# Reading an antibody interface on diphthamide biosynthesis protein 3

The surface covered by this antibody Fv is built mostly from strands and loops. It presents tyrosine rings, prolines and cysteines, along with exposed backbone and several charged side chains. It belongs to diphthamide biosynthesis protein 3 from Neurospora crassa.

Target sequence: MSDEEYSIYDEVEIEDMTYDPALQTYSYPCPCGDKFEIALADLQDGQDIAVCPSCSLMVRVIFEVDNLPKAPDAAASIAVSA

Starting Fv: VH: QVQLQESGPGLVKPSETLSLTCTVSGFSINSGFWHWVRQAPGKGLEWLGVIHQEIHVNYNTPFTSRLTISVDTSKNQFSLKLSSVTAADTAVYYCARSEGWWIDHWGQGTLVTVSS VL: EIVLTQSPDFQSVTPKEKVTITCRASQSVSKFLHWYQQKPDQSPKLLIKHATELVSGIPSRFSGSGSGTDFTLTINSLEAEDAATYYCQQNDDSPWTFGQGTKLEIK

Predicted complex (target, then binder):
Amino acid sequence: MSDEEYSIYDEVEIEDMTYDPALQTYSYPCPCGDKFEIALADLQDGQDIAVCPSCSLMVRVIFEVDNLPKAPDAAASIAVSA
Amino acid sequence: QVQLQESGPGLVKPSETLSLTCTVSGFSINSGFWHWVRQAPGKGLEWLGVIHQEIHVNYNTPFTSRLTISVDTSKNQFSLKLSSVTAADTAVYYCARSEGWWIDHWGQGTLVTVSS
Amino acid sequence: EIVLTQSPDFQSVTPKEKVTITCRASQSVSKFLHWYQQKPDQSPKLLIKHATELVSGIPSRFSGSGSGTDFTLTINSLEAEDAATYYCQQNDDSPWTFGQGTKLEIK
Repeated sequence: MSDEEYSIYDEVEIEDMTYDPALQTYSYPCPCGDKFEIALADLQDGQDIAVCPSCSLMVRVIFEVDNLPKAPDAAASIAVSA
Repeated sequence: QVQLQESGPGLVKPSETLSLTCTVSGFSINSGFWHWVRQAPGKGLEWLGVIHQEIHVNYNTPFTSRLTISVDTSKNQFSLKLSSVTAADTAVYYCARSEGWWIDHWGQGTLVTVSS
Repeated sequence: EIVLTQSPDFQSVTPKEKVTITCRASQSVSKFLHWYQQKPDQSPKLLIKHATELVSGIPSRFSGSGSGTDFTLTINSLEAEDAATYYCQQNDDSPWTFGQGTKLEIK
């Protein structure tokens, strides 16, 4: 399941995503009816591809690393202000 | 110019299976998201489900045990089967396409009546 | 399941008047709220996507506003051809749901 090049369906701003502080995961609606997901840890590690677990579509997340939450409580505050 | 056309029987007996086909022209069925939406007479719109990439389906929760959406790529068609129908399933059925997060093309709709 | 409640259910309006239709979501749908027009005996037609983005080919008298839970469709100067039922629709979460509709008639 490698791809020779990402087939990026769209780009999304992290401010438009929903953050779940308990799961530490960002999500965004997928046109297939499921959600694109990416973990906060993956964003912090420099990854920017959120994947829909049902249909495997991919979106690139547009974000600034310095604006990412650093702790569970801070994540809730940052998601609201972003 | 994408066009969608529903076809199938207009009358179905209770407890039987409602079966409809949507013929797509002007666009490949392999690209896009293909929906079924229905509208009971005098009522609002109800989303039934979507199929993507021929096999990835998502059904509205009340229908998960009765609804099947499938694709026939060779005919550029997708279909709906709704089993164990009752009078509550009487509606105009629309097939529809979305490329993204909104429905951008609708079929003309076909009335299916469930009656003894 | 996210419930969308439109107001009013029905409105009789005079041409050239400004019309406002509201849609309230039972929980936030962010910007994932779209508006459709359905004329009698016709299929729905998309007017507004992502709450505020006017679809190409739709007259500029239509506009949308809001985010989160409270959304508004505005027709600034109603034309006779705008007599129709209007639906909001969300796809922030599955299942996709529609509002109950707002029927506009021309007086």

Every structure and binding effect described here is predicted by computation, not measured. Binder residues are marked HC (heavy chain) or LC (light chain), and numbering runs sequentially along each chain, without an antibody numbering scheme. Each variant is made from the incumbent, the best design so far, and compared with it.

## CDR-H2 and the target's cysteine loops

The combination of HC His52Trp, LC Ser30Asn and LC Ser94Asn is predicted to impair binding, so the starting design stays. HC Trp52 rests against target Cys55, as histidine does. LC Asn30 gains a hydrogen bond to target Thr18, while LC position 94 still only grazes target Gly33. Elsewhere, HC Phe33 loses target Tyr9, HC Val50 loses target Cys32, and HC His56 loses its hydrogen bond to the target's Ser54 backbone. The bulky indole may unsettle its neighbors.

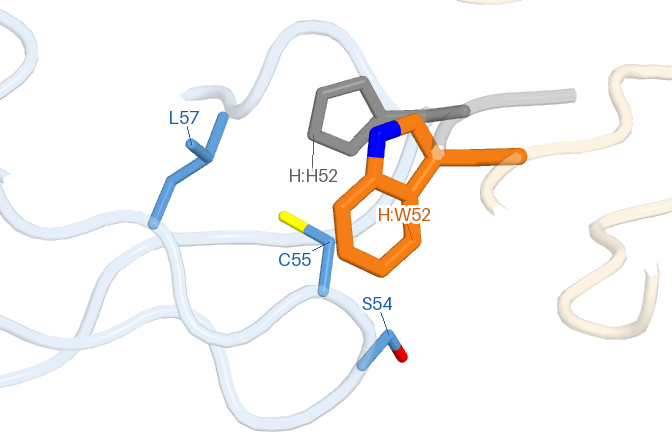
HC His52Trp near target Ser54, Cys55 and Leu57, with the old side chain gray, the new one orange and target residues blue. Each close-up shows one of several predicted models, with close polar atoms joined by dashes; the text counts only contacts that most of the models share.

With HC His52Phe and HC Gly100Phe, predicted binding is stronger, and this variant becomes the incumbent. HC Phe52 meets target Cys55 with a less polar ring. In CDR-H3, HC Phe100 lies against target Tyr9, which glycine hardly reaches. HC His56 trades its hydrogen bond and its contact with target Cys55 for packing against target Cys32 and Ser54. Both edits plausibly bury more nonpolar surface, but their contributions cannot be separated.

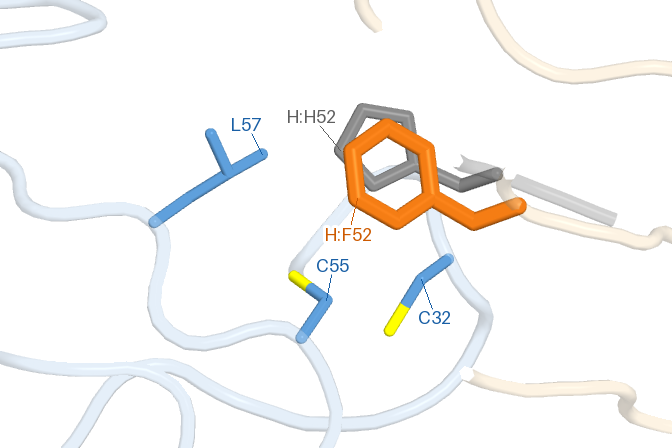
HC His52Phe near target Cys32, Cys55 and Leu57.

HC Ile55Glu comes out behind in the prediction and is dropped. Isoleucine brushes target Ser54 and Cys55, whereas glutamate finds no lasting partner. HC His56 returns to its starting contacts, and HC Phe33 loses target Tyr9. A carboxylate is costly to remove from water and probably gains little beside these loop residues.

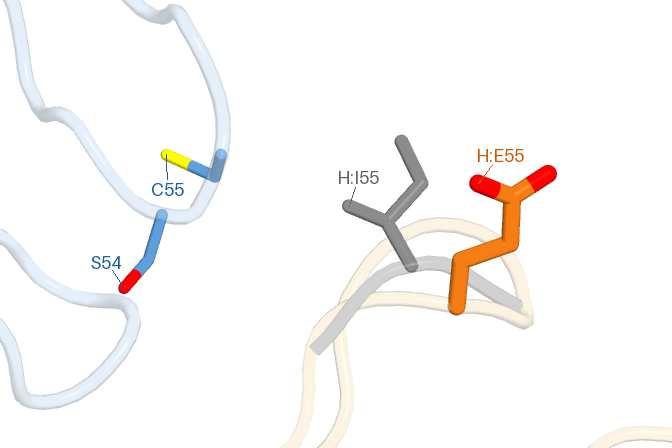
HC Ile55Glu beside target Ser54 and Cys55.

## CDR-L3 and CDR-H3 along the strands

Together, LC Asp92Tyr and LC Asp93Ser leave predicted binding about the same, and the incumbent stays. LC Tyr92 leans against target Thr18 and hydrogen-bonds to it, while its backbone keeps a bond to target Lys35. LC Ser93 gives up the aspartate's salt bridge to that lysine. The gain and loss might cancel, or both might be small.

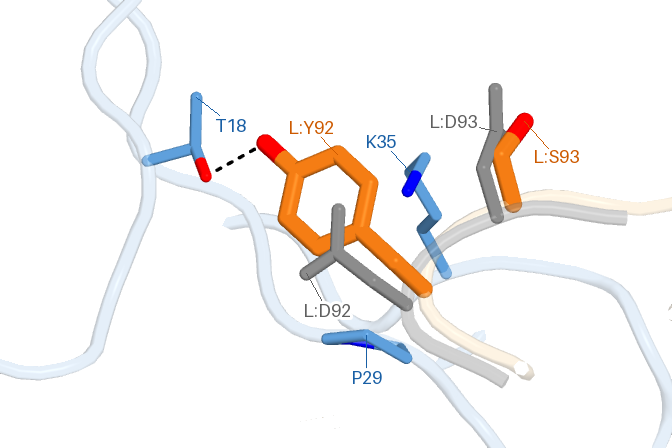
LC Asp92Tyr and LC Asp93Ser with target Thr18, Pro29 and Lys35.

Pairing HC Trp101Thr with LC Asp92Tyr comes out level in the prediction, so neither is adopted here. HC Trp101 spans target Tyr9, Asp10, Tyr28, Pro29 and Pro31 and hydrogen-bonds to the backbone of target Pro29. Threonine keeps only the packing against target Pro29. LC Tyr92 again engages target Thr18, and HC Phe100 extends to target Asp10. A residue with many contacts can evidently be replaceable.

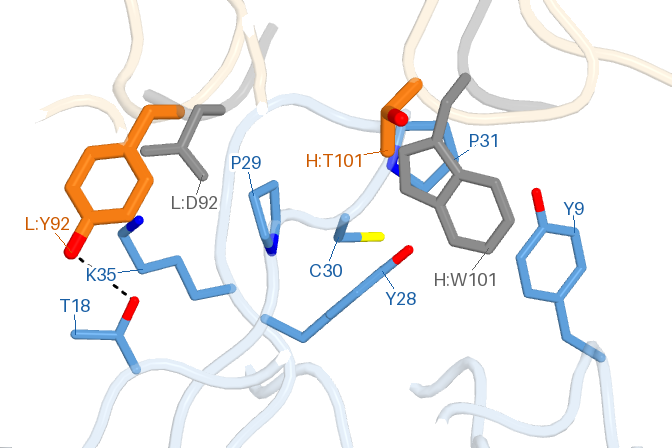
HC Trp101Thr and LC Asp92Tyr with target Tyr9, Thr18, Pro29 and Lys35.

The variant carrying HC Ser31Gly and HC Trp101Val underperforms in silico and is set aside. HC position 31 has no stable target contact with either residue. HC Val101 touches target Tyr28 and Pro31, but the binder shifts, and HC Phe33, Val50 and His56 all leave target Cys32 as HC Phe52 meets it. Since the similarly small threonine is tolerated, lost bulk alone is an unlikely cause. Valine's lack of a hydroxyl or glycine's flexibility may contribute.

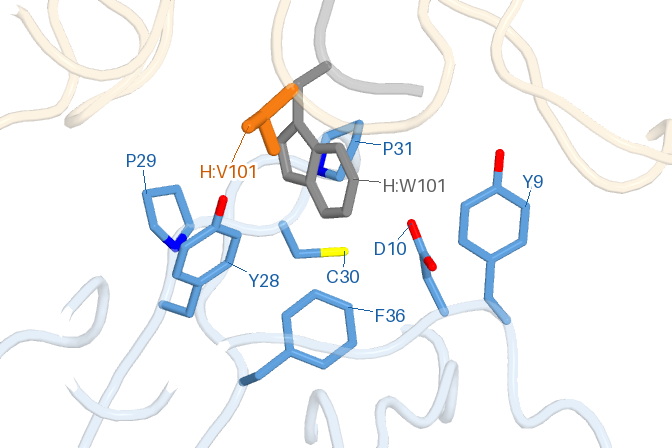
HC Trp101Val among target Tyr9, Tyr28, Pro29 and Pro31.

## Around target Tyr9, Pro31 and Cys32

The calculation strongly disfavors HC Phe33Tyr with HC His56Tyr, and both are discarded. HC Phe33 contacts target Tyr9, Pro31, Cys32 and Leu57, but tyrosine retains only the proline and cysteine. HC Tyr56 adds contact with target Cys55 and a hydrogen bond to the target's Cys32 backbone, while HC Asn58 leaves target Gly33. An extra hydroxyl at HC position 33 may fit poorly in this nonpolar patch, although either edit could be responsible.

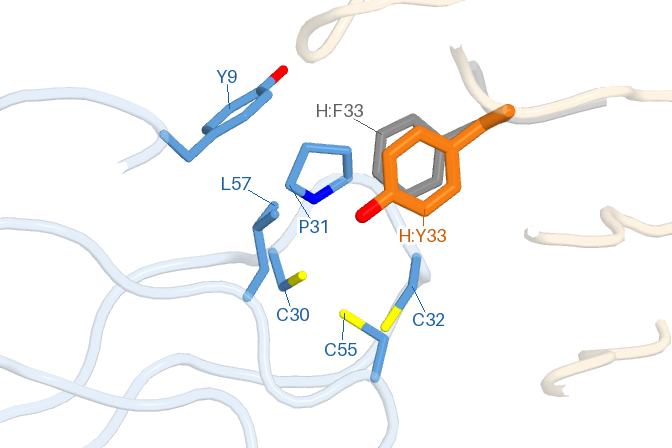
HC Phe33Tyr with target Tyr9, Pro31, Cys32 and Leu57.

For HC Val50Phe with HC Glu99Ile, predicted binding is much weaker, and the incumbent holds. HC Phe50 reaches target Pro31 as well as the Cys32 that valine touches. HC position 99 keeps its hydrogen bond to target Tyr9, which uses the binder's backbone. However, HC Phe33 loses target Tyr9, and HC His56 loses target Cys32 and Ser54. One reading is that the larger ring crowds a space already filled.

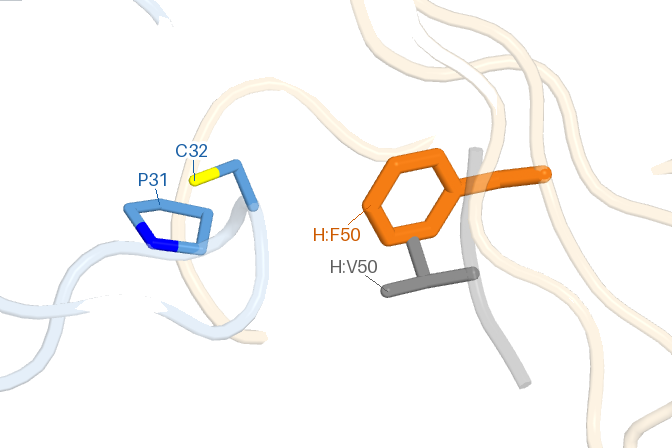
HC Val50Phe beside target Pro31 and Cys32.

HC Glu99Phe, LC Asn91Met and LC Asp93Trp together perform on a par with the incumbent in silico and are not kept. HC Phe99 adds packing against target Tyr9 to the backbone bond, though HC Phe33 loses that tyrosine. LC Met91 only skims target Pro29 and Pro31. LC Trp93 lies along target Lys35, whose salt bridge passes to LC Asp92. The larger side chains seem mostly to redistribute interactions.

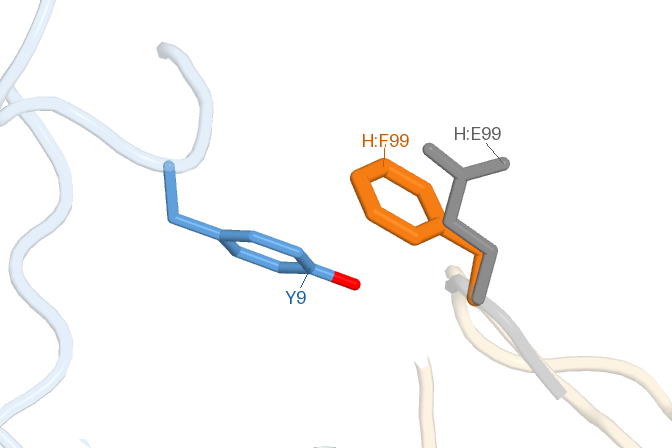
HC Glu99Phe next to target Tyr9.

On its own, HC Trp101Thr makes no appreciable difference to predicted binding, leaving the incumbent in place. Threonine touches target Pro29 and Pro31 but lacks the indole's reach and hydrogen bond. Meanwhile, HC His56 and HC Asn58 gain bonds to the target backbone at Ser54 and Cys32, respectively, which may compensate. Tolerance of threonine therefore does not depend on LC Tyr92.

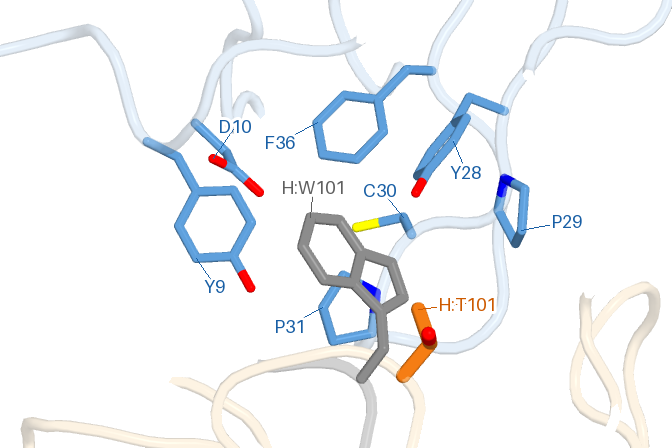
HC Trp101Thr with target Tyr9, Asp10, Tyr28, Pro29 and Pro31.

Combining HC Phe33Tyr with LC Trp96Leu is predicted to impair binding greatly, and the pair is rejected. HC Tyr33 again loses target Tyr9 and Leu57. LC Trp96 sits against target Pro31, whereas leucine makes no persistent contact. Two large setbacks now share HC Phe33Tyr and the same lost packing. That casts suspicion on the hydroxyl, though neither variant isolates it.

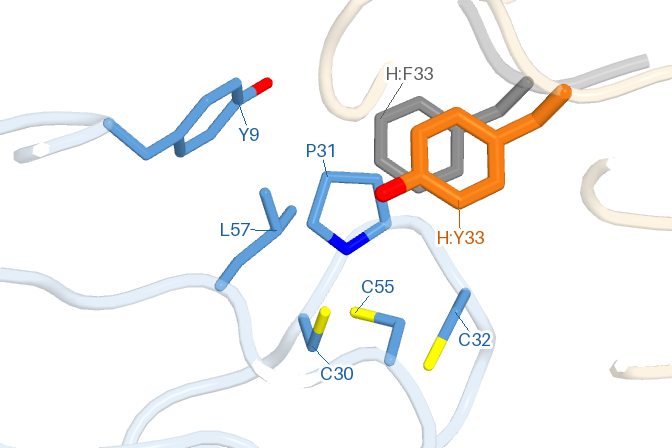
HC Phe33Tyr amid target Tyr9, Pro31, Cys32, Cys55 and Leu57.

## Side chains facing target Lys35, Tyr28 and Cys55

The calculation is indifferent to LC Asp93Ser alone, so aspartate remains. The salt bridge to target Lys35 gives way to a glancing contact. HC Asn58 also loses target Gly33, while HC Ile55 settles against target Cys55. The salt bridge appears to contribute little overall, as is common when water competes for both charges.

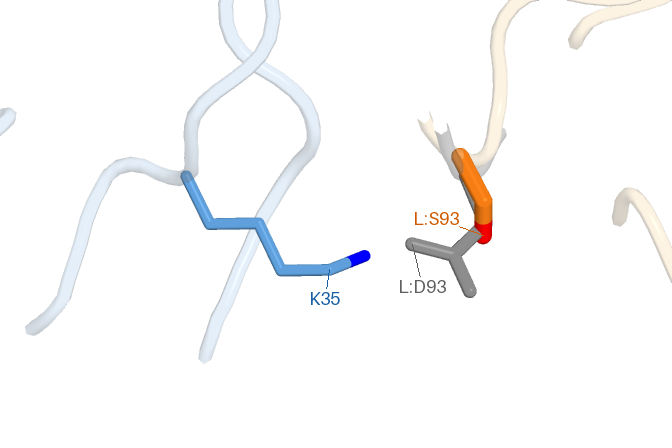
LC Asp93Ser opposite target Lys35.

HC Phe100Asp with LC Phe32Trp comes out far behind in the prediction and goes no further. HC Asp100 replaces ring packing against target Tyr9 with a hydrogen bond, and HC Phe33 loses that tyrosine too. LC Trp32 contacts target Tyr28 and Pro29, just as phenylalanine does. Losing the nonpolar cover of target Tyr9 is a plausible cause, but a cost from the larger LC ring cannot be excluded.

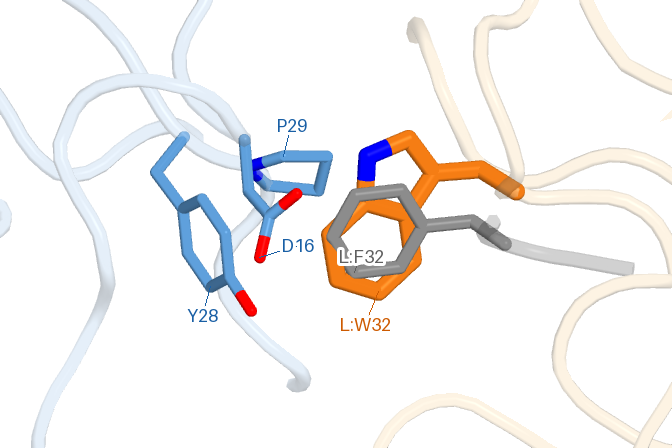
LC Phe32Trp near target Asp16, Tyr28 and Pro29.

When HC Phe52His accompanies HC Ile55Glu, predicted binding is weaker, and the incumbent is retained. Histidine only brushes target Cys32 and Cys55, whereas phenylalanine sits against the latter. HC Glu55 again has no stable partner, and LC Asp93 loses its salt bridge to target Lys35. Because the glutamate is already disfavored alone, this result says little about the histidine.

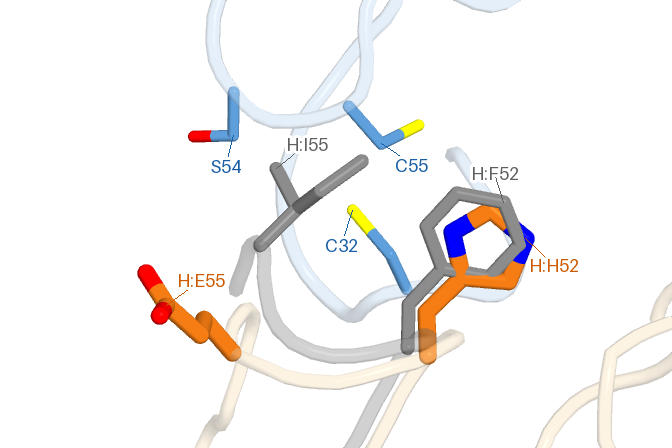
HC Phe52His and HC Ile55Glu with target Cys32, Ser54 and Cys55.

## Around target Thr18 and Gly33

The set of HC Gln53Leu, HC Trp101Thr and LC Asp92Tyr is slightly favored by the calculation, and all three enter the incumbent. HC Thr101 reduces the tryptophan's broad footprint to target Pro29, and LC Tyr92 adds a hydrogen bond to target Thr18. Those two edits are neutral as a pair, which points to HC Leu53 for the small gain in this setting. Neither glutamine nor leucine there holds a target contact, so the contacts do not explain it.

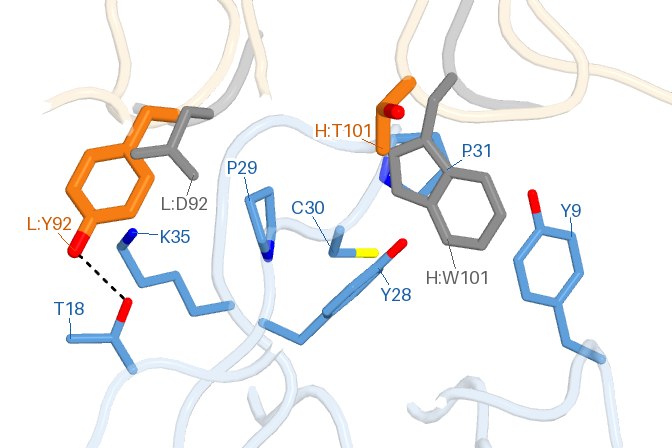
HC Trp101Thr and LC Asp92Tyr near target Thr18, Tyr28, Pro29 and Lys35.

Predicted binding is essentially unchanged by HC Asn58Leu, which is not carried forward. Asparagine's hydrogen bond to the backbone of target Gly33 becomes a nonpolar contact with that residue. LC Ser94 now bonds to this backbone, and HC His56 to that of target Cys32, while some nearby packing is lost. Neighboring polar groups seem able to take over the asparagine's role.

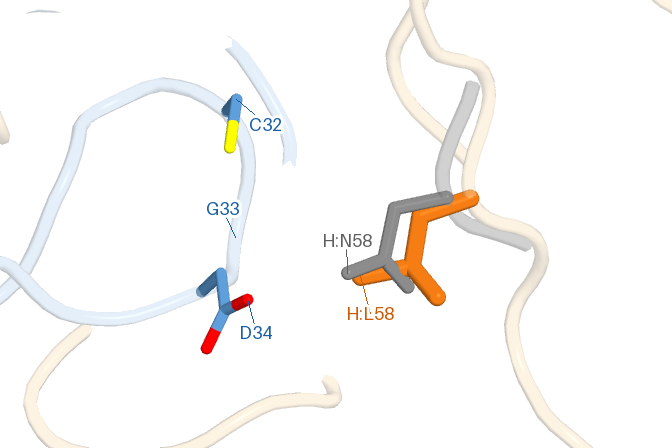
HC Asn58Leu beside target Cys32, Gly33 and Asp34.

LC Trp96Phe outperforms the incumbent in silico and takes its place. The smaller ring lies against target Gly33 instead of target Pro31, and HC Thr101 loses its packing against target Pro29. Glycine has no side chain, so a flat ring can approach its backbone closely. Phenylalanine may fit here better than tryptophan while keeping a contact that leucine, tried only alongside another edit, fails to make.

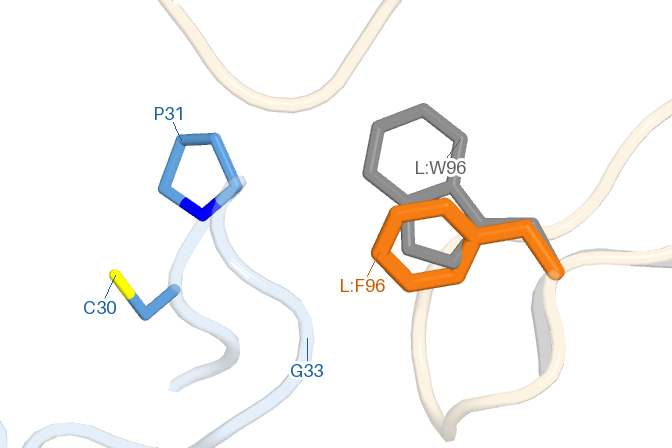
LC Trp96Phe with target Cys30, Pro31 and Gly33.

LC Tyr92Gly is neither favored nor disfavored by the calculation, so tyrosine stays. The hydrogen bond to target Thr18 disappears with the side chain, but the binder's backbone still bonds to target Lys35. Aspartate, tyrosine and glycine all keep that backbone bond, which may explain why the position is so tolerant.

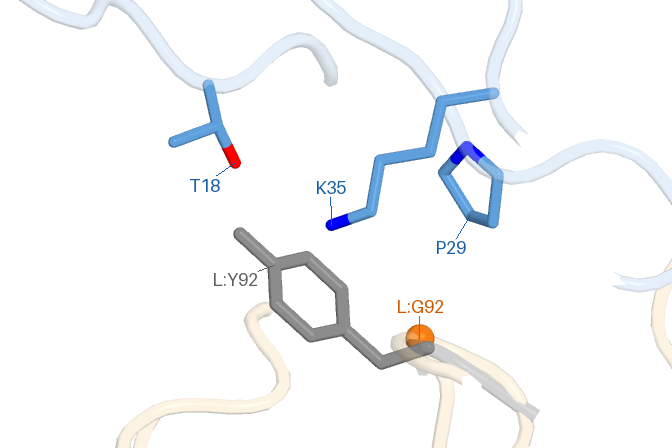
LC Tyr92Gly near target Thr18, Pro29 and Lys35.

## The whole interface

The best design overall carries HC His52Phe, Gln53Leu, Gly100Phe and Trp101Thr, with LC Asp92Tyr and Trp96Phe. Its predicted binding is far stronger than that of the starting Fv, and its interface is modelled with confidence.

Final Fv: VH: QVQLQESGPGLVKPSETLSLTCTVSGFSINSGFWHWVRQAPGKGLEWLGVIFLEIHVNYNTPFTSRLTISVDTSKNQFSLKLSSVTAADTAVYYCARSEFTWIDHWGQGTLVTVSS VL: EIVLTQSPDFQSVTPKEKVTITCRASQSVSKFLHWYQQKPDQSPKLLIKHATELVSGIPSRFSGSGSGTDFTLTINSLEAEDAATYYCQQNYDSPFTFGQGTKLEIK

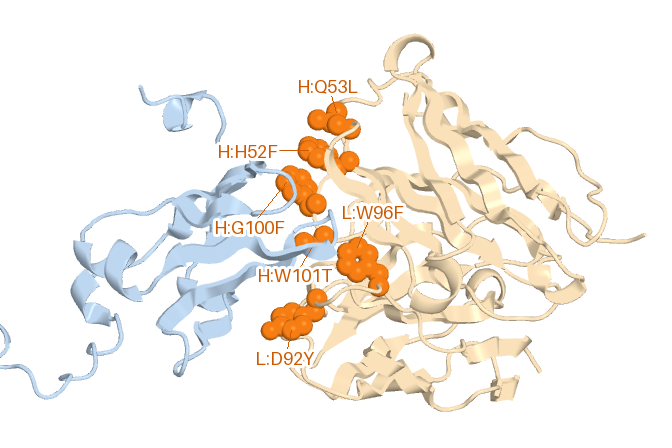
The final complex, with the target pale blue, the binder pale orange and side chains that differ from the start as orange spheres.

The predictions favor phenylalanine rings over this target's nonpolar surface. HC Phe33 covers target Tyr9, Pro31, Cys32 and Leu57, HC Phe52 meets target Cys55 and Leu57, and HC Phe100 lies against target Tyr9 and Asp10. LC Phe32 covers target Tyr28 and Pro29, and LC Phe96 meets target Gly33. Of these, only LC Phe96 is supported by a single-edit comparison. Aliphatic HC Val50 and HC Ile55 complete the packing around the cysteines, alongside HC His56.

Several other positions allow more freedom. HC position 99 and LC position 92 hydrogen-bond through their backbones, HC position 101 accepts tryptophan or threonine, and the side-chain bonds of HC Asn58 and LC Asp93 can each be given up at little predicted cost. The salt bridge from LC Lys31 to target Asp16 remains but is untested.

The predictions disfavor glutamate at HC position 55. On the less direct evidence of combined edits, they also argue against HC Tyr33, Phe50, Trp52, Asp100 and Val101, and LC Trp32 and Leu96. Overall, they favor nonpolar side chains sized to the available space over added bulk, charge or hydrogen bonds.